# Reshaping an antibody interface on a clam acetylcholine receptor subunit

A tryptophan in a target loop, touched by both antibody chains, is the landmark of this site. The target is the acetylcholine receptor subunit beta-like protein of *Ruditapes philippinarum*, possibly just one domain of it, and the binder is an antibody Fv.

Target: MENLHMSLFTGYNKNVRPITDQSLTIDVKVFMFIKSIKEFDEVDEKFAFVAALQLHWMDEKLRWDKKLNGGIEQITVSYDDVWVPELTLSSPSSKGTTIGKSSDRIRVNDWGETEWMPAGLIESTCNVNANKFPFDTQSCDIKFMSLGYKSNEVNLVAGVQYIVYSPHALWDVTGSAVKTTLLGSDHEVEITFTI

Starting Fv: VH: QVQLVQSGAELKKPGASVKLSCKASGYTFTDYIMSWVKQATGQGLEWIGEISLRFGQIYYNEKFKGRATLTADKSTSTAYMELRSLRSEDSAVYFCARGKIIGAFDIWGTGTTVTVSS VL: DIQMTQSPSSLSASVGDRVTITCKASDHVFTYLAWYQQKPGQAPRLLISGVRTLHTGVPSRFSGSGTGKDYTLTISSLQPEDFATYYCQQIIQYPLTFGGGTKVEIK

All structures and binding effects here are computed and would need experimental confirmation. H: and L: mark the binder's heavy and light chains, each numbered sequentially rather than by an antibody scheme. Unprefixed residues, like that tryptophan, Trp111, are the target's. Each mutant is made from, and compared with, the best so far, which I call the working design.

## H:R98K and L:F30H

H:Arg98 forms a salt bridge with Glu73, while L:Phe30 rests against Asp27 and Val157. In a word, the prediction is worse, and by a lot. Lysine keeps the bridge and histidine keeps the same neighbours, so the contacts explain little. H:Asp106 now sits near the like-charged Glu73, which may contribute.

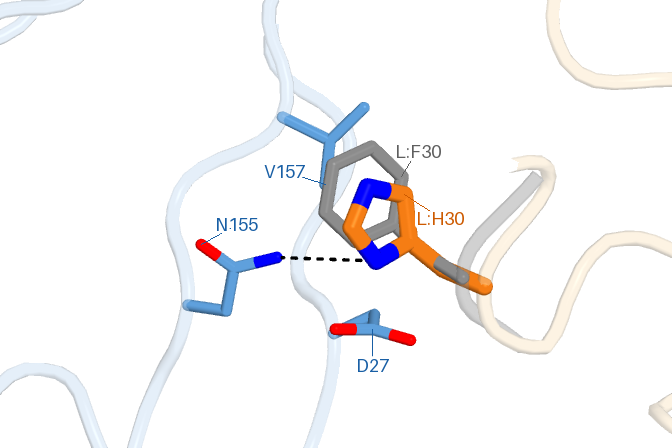
L:F30H beside Asp27 and Val157, with the old side chain gray, the new one orange and target residues blue. Each close-up shows one of several predicted models, with close polar atoms joined by dashes; the discussion ignores those that don't recur across predictions.

## L:Y32F and L:I91A

L:Tyr32 packs against and hydrogen-bonds to Asp27, Lys29 and His56; L:Ile91 bonds to Lys29 through its backbone. This mutant likely ranks alongside the working design, which stays. Phenylalanine gives up the hydrogen bonds but reaches Val157, and alanine keeps the backbone bond. The tyrosine hydroxyl looks dispensable, at least in this pairing.

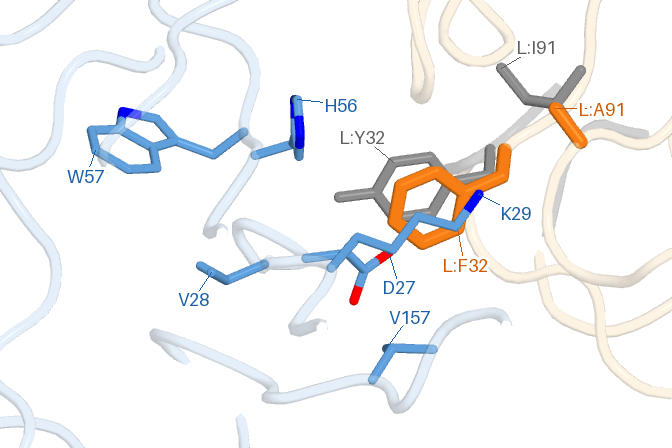
L:Y32F and L:I91A near Asp27, Lys29, His56 and Val157.

## L:H55A and L:I92L

L:His55 in CDR-L2 lies against Trp111, and L:Ile92 in CDR-L3 against Lys29 and Val157. Predicted affinity improves, and both substitutions are carried forward. Alanine still touches Trp111, while leucine keeps its packing and adds a backbone hydrogen bond to Lys29. Either could be responsible.

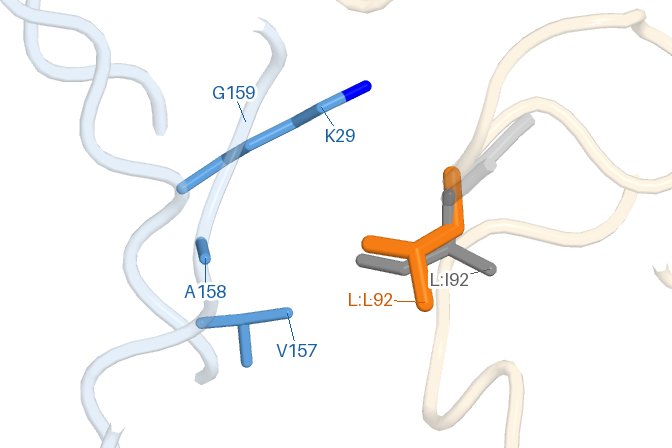
L:I92L beside Lys29 and Val157.

## L:A55L and L:L92P

These replace the alanine on Trp111 and the leucine on Lys29 and Val157. Should the binder carry both, its affinity is expected to fall sharply. L:Leu55 makes no lasting contact, and proline retains the backbone bond but loses the packing. Both lost surfaces plausibly matter.

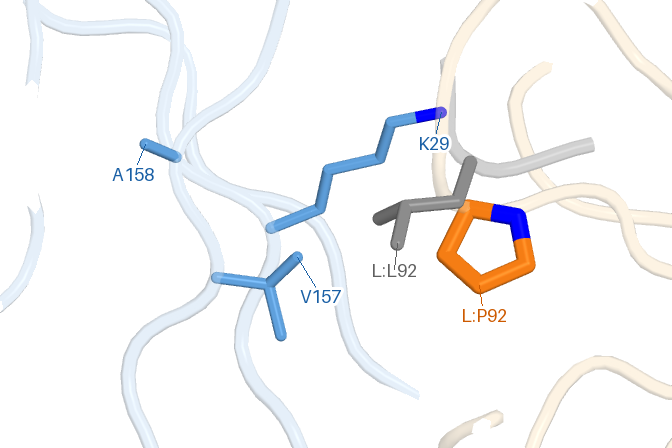
L:L92P near Lys29 and Val157.

## L:L92I

Here the leucine on Lys29 and Val157 reverts to isoleucine, with L:Ala55 retained. Versus the working design, this is probably a much weaker binder. Isoleucine touches only Val157, and CDR-H3 loses contacts with Arg107, Asn109 and Glu113. So leucine matters in this background, perhaps because branching farther from the backbone fits better.

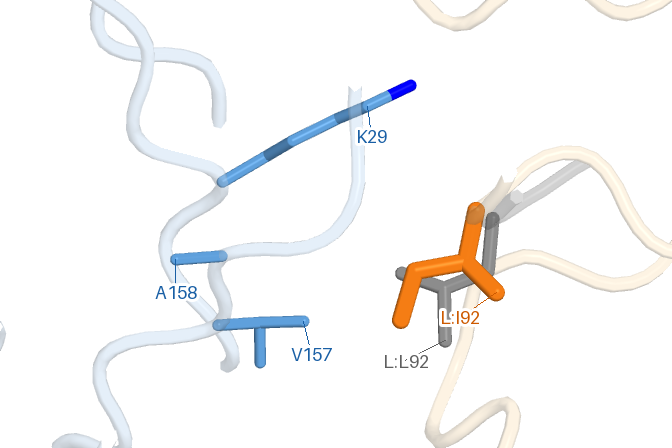
L:L92I beside Lys29 and Val157.

## H:Y59Q

H:Tyr59 in CDR-H2 leans on Val160 and Tyr162. My one-word summary of the prediction is neutral, and tyrosine stays. Glutamine settles against Gln161 instead, suggesting that this loop offers alternative contacts and does not demand a ring.

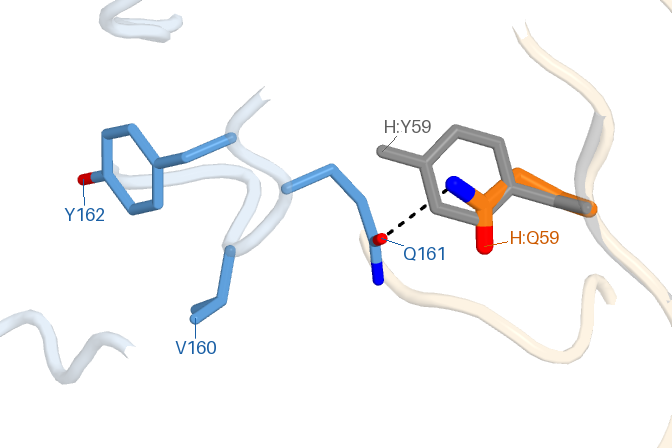
H:Y59Q beside Val160, Gln161 and Tyr162.

## L:F30I

L:Phe30 in CDR-L1 covers Asp27 and Val157. With isoleucine, the binder likely ranks far below the working design. The new side chain only grazes Asp27, and the distant H:Arg98–Glu73 bridge disappears. Together with the histidine mutant, this suggests that a broad, nonpolar ring helps seat the Fv.

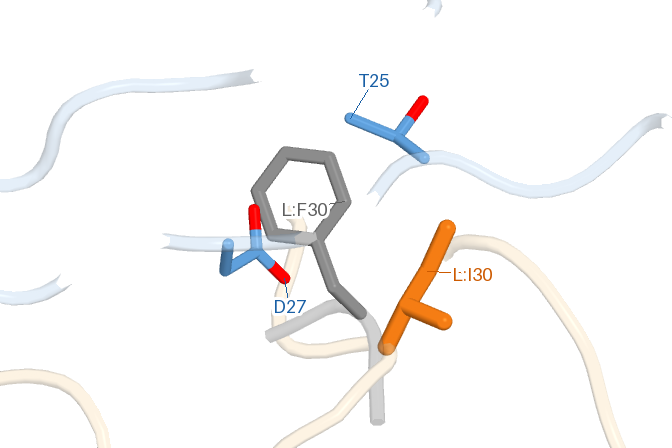
L:F30I near Thr25 and Asp27, with the old binder overlaid on the new pose.

## L:Y32F and L:T53N

L:Tyr32 packs on Asp27 and Lys29 and hydrogen-bonds to their backbones and that of His56; L:Thr53 touches Trp111. Computed affinity goes up, and both substitutions join the working design. Phenylalanine again reaches Val157, asparagine lies against Met58, and L:Arg52 gains a salt bridge with Glu60. L:Y32F was neutral with a different partner and background, so I cannot apportion the credit.

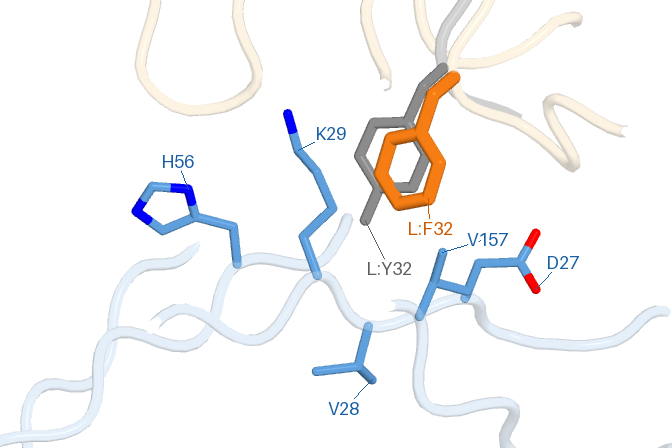
L:Y32F among Asp27, Val28, Lys29, His56 and Val157.

## H:K100S

H:Lys100 in CDR-H3 packs on Trp111 and Glu113 and forms a salt bridge with the latter. With serine there, predicted affinity rises, so this becomes the working design. Serine still touches Trp111 and hydrogen-bonds to Glu113, while neighbouring H:Ile101 gains Val108 and Thr114. I infer that a compact residue lets the loop settle, outweighing the lost charge pair.

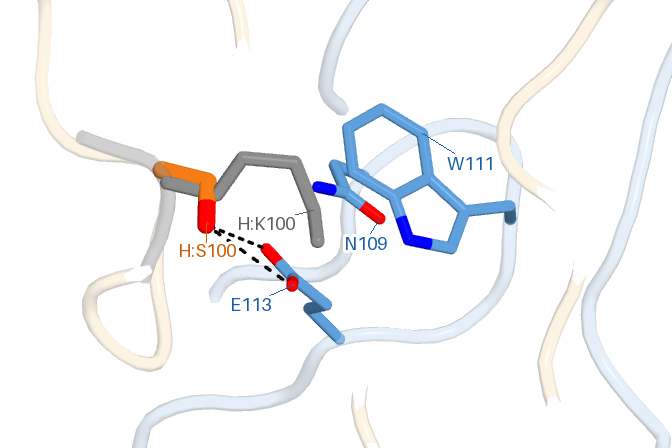
H:K100S beside Asn109, Trp111 and Glu113.

## H:S100N and L:F32L

H:Ser100 contacts Trp111 and Glu113, and L:Phe32 spans Asp27, Val28, Lys29 and Val157. This mutant is probably by far the weaker binder. It cannot be placed reliably on the target, so there are no new contacts to read. Crowding by asparagine or loss of the flat ring could each be the cause.

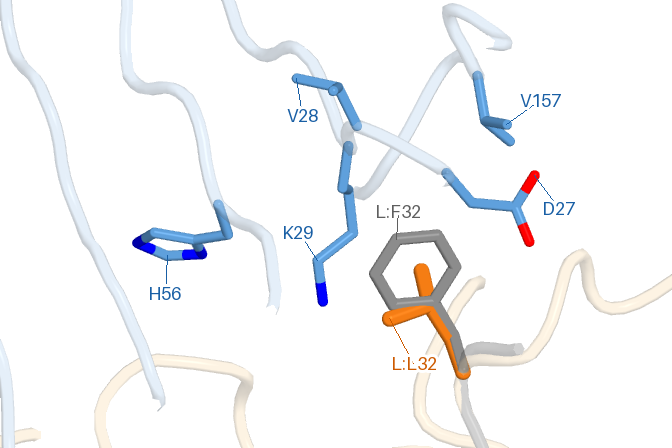
L:F32L near Asp27, Lys29 and Val157, with the mutant overlaid on the earlier pose.

## L:F32D

The same ring, lying over Asp27 to Lys29 and Val157, becomes aspartate alone. In a word, the forecast is worse, drastically so. Again no trustworthy pose emerges. Removing the aromatic surface probably hurts, and a carboxylate near Asp27 may add repulsion.

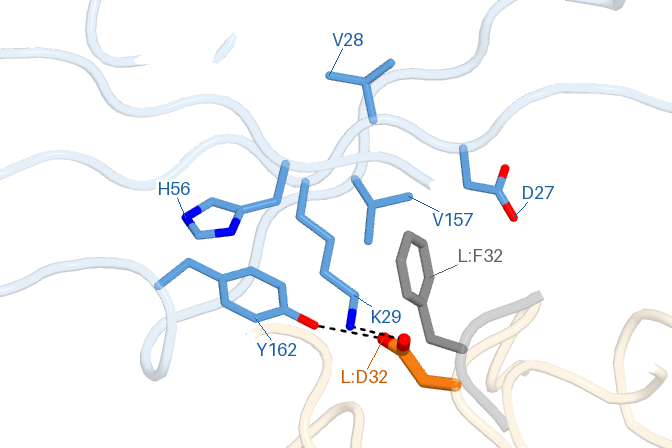
L:F32D near Asp27, Lys29, His56 and Val157.

## H:F55D and H:I101E

H:Phe55 rests on Phe33 and Met117. H:Ile101 nestles among Gln74, Arg107 to Asn109 and Glu113 to Glu115, its backbone bonding to His56 and Glu113. The mutant likely ranks far below the working design, and its placement is uncertain. Aspartate suits a greasy patch poorly, and glutamate would meet other glutamates, though the two effects cannot be separated.

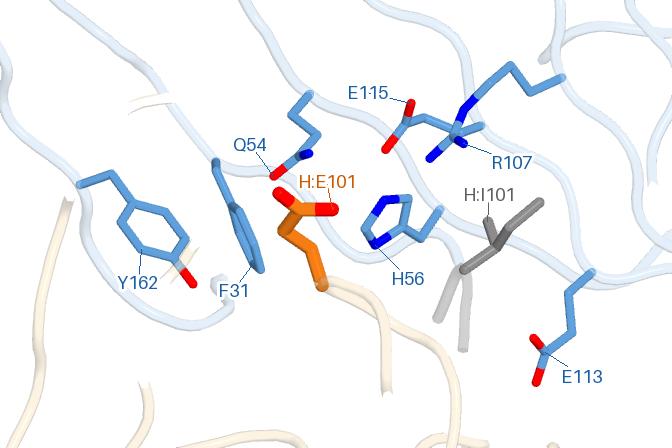
H:I101E near His56, Arg107, Glu113 and Glu115, with the mutant overlaid on the earlier pose.

## L:N53G and L:I91D

L:Asn53 touches Met58, and the L:Ile91 backbone bonds to Lys29. Modelled affinity is about retained, and neither substitution is adopted. Glycine merely brushes Met58 and Trp111, while aspartate keeps the backbone bond and adds a salt bridge to Lys29. A gain may offset a loss, or both positions may simply be tolerant.

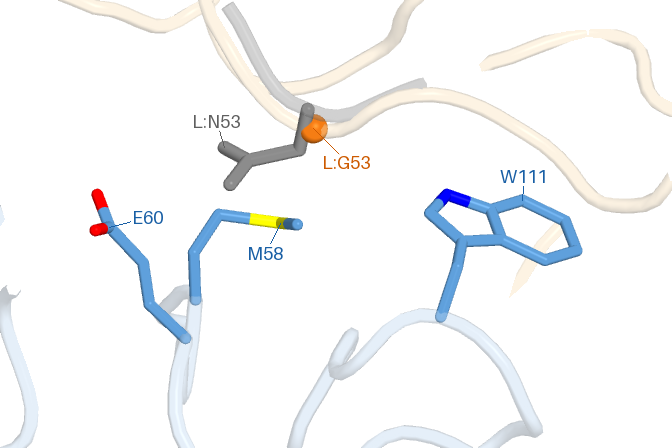
L:N53G near Met58, Glu60 and Trp111.

## H:S100N and L:R52K

H:Ser100 sits against Trp111 and bonds to Glu113; L:Arg52 pairs with Glu60. Should the binder carry these substitutions, its affinity is expected to drop steeply. Lysine preserves the bridge and asparagine still bonds to Glu113, but leaves Trp111, and H:Ile102 loses His56, Met58 and its backbone bond to Glu113. Asparagine, now in two poor mutants, may disturb CDR-H3, but it is never tested alone.

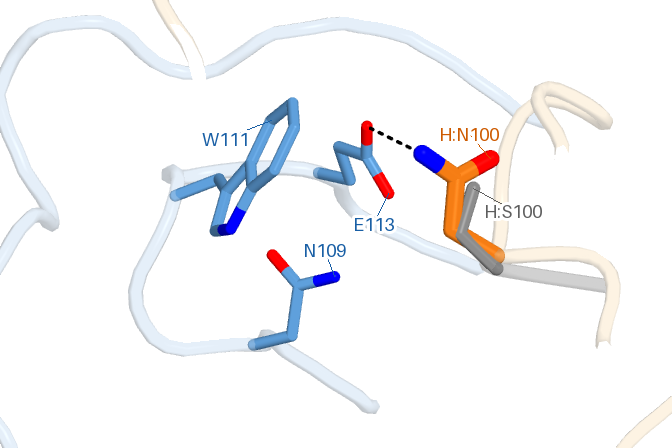
H:S100N beside Asn109, Trp111 and Glu113.

## H:I101Y and H:I102V

H:Ile101 packs between Gln74 and the strands bearing Arg107 and Glu113, while H:Ile102 contacts Lys29, His56, Met58 and Glu113. Versus the working design, this is probably the weaker binder. Tyrosine keeps most contacts and hydrogen-bonds to Gln74, but valine loses His56, Met58 and the backbone bond to Glu113. The shorter side chain is my suspect, though tyrosine's bulk could contribute.

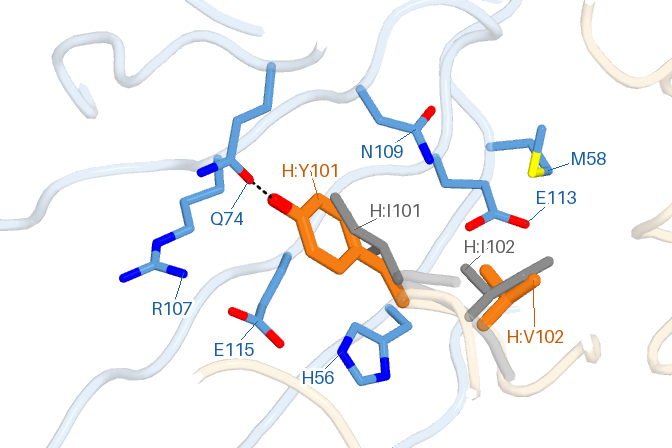
H:I101Y and H:I102V among His56, Met58, Gln74, Arg107 and Glu113.

## L:Y94M

L:Tyr94 in CDR-L3 touches Val160. The predicted effect, in a word, is neutral, so tyrosine remains. Methionine contacts Val160 and also Tyr162, suggesting that a flexible nonpolar chain serves as well as a ring.

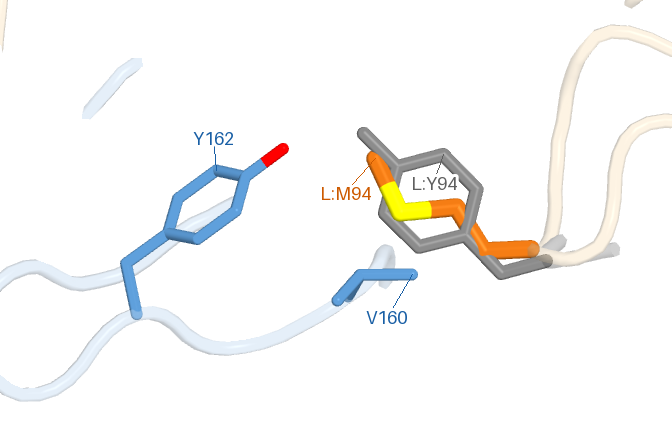
L:Y94M beside Val160 and Tyr162.

## The resulting design

The best design carries H:K100S, L:Y32F, L:T53N, L:H55A and L:I92L. It is predicted to bind far better than the starting Fv, with a confidently modelled interface.

Final Fv: VH: QVQLVQSGAELKKPGASVKLSCKASGYTFTDYIMSWVKQATGQGLEWIGEISLRFGQIYYNEKFKGRATLTADKSTSTAYMELRSLRSEDSAVYFCARGSIIGAFDIWGTGTTVTVSS VL: DIQMTQSPSSLSASVGDRVTITCKASDHVFTFLAWYQQKPGQAPRLLISGVRNLATGVPSRFSGSGTGKDYTLTISSLQPEDFATYYCQQILQYPLTFGGGTKVEIK

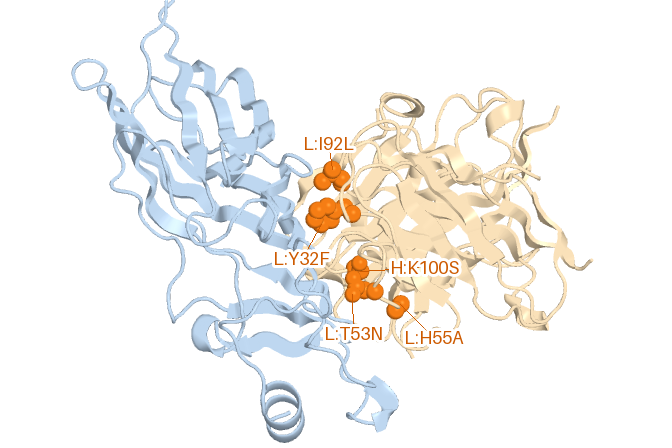
The whole final complex, target pale blue and binder pale orange, with side chains that differ from the start as orange spheres.

## What this target wants

Over Asp27, Lys29 and Val157, the predictions favor phenylalanine at L:30 and L:32 and leucine at L:92. Beside Trp111 and Glu113 they favor serine at H:100, followed by isoleucines at H:101 and H:102, whose backbones hydrogen-bond to the target. The best design also keeps a small L:Ala55 on Trp111, H:Phe55 on Phe33 and Met117, and arginines at H:98 and L:52 facing Glu73 and Glu60, though none of these is tested alone.

H:59 and L:94 appear more forgiving, as do L:53 and L:91 within paired substitutions. The predictions argue against isoleucine at L:30 or L:92 and aspartate at L:32. Less certainly, they disfavor asparagine at H:100, acids at H:55 and H:101, and shortening H:102. Overall, well-fitted packing seems to count for more than an extra charge pair.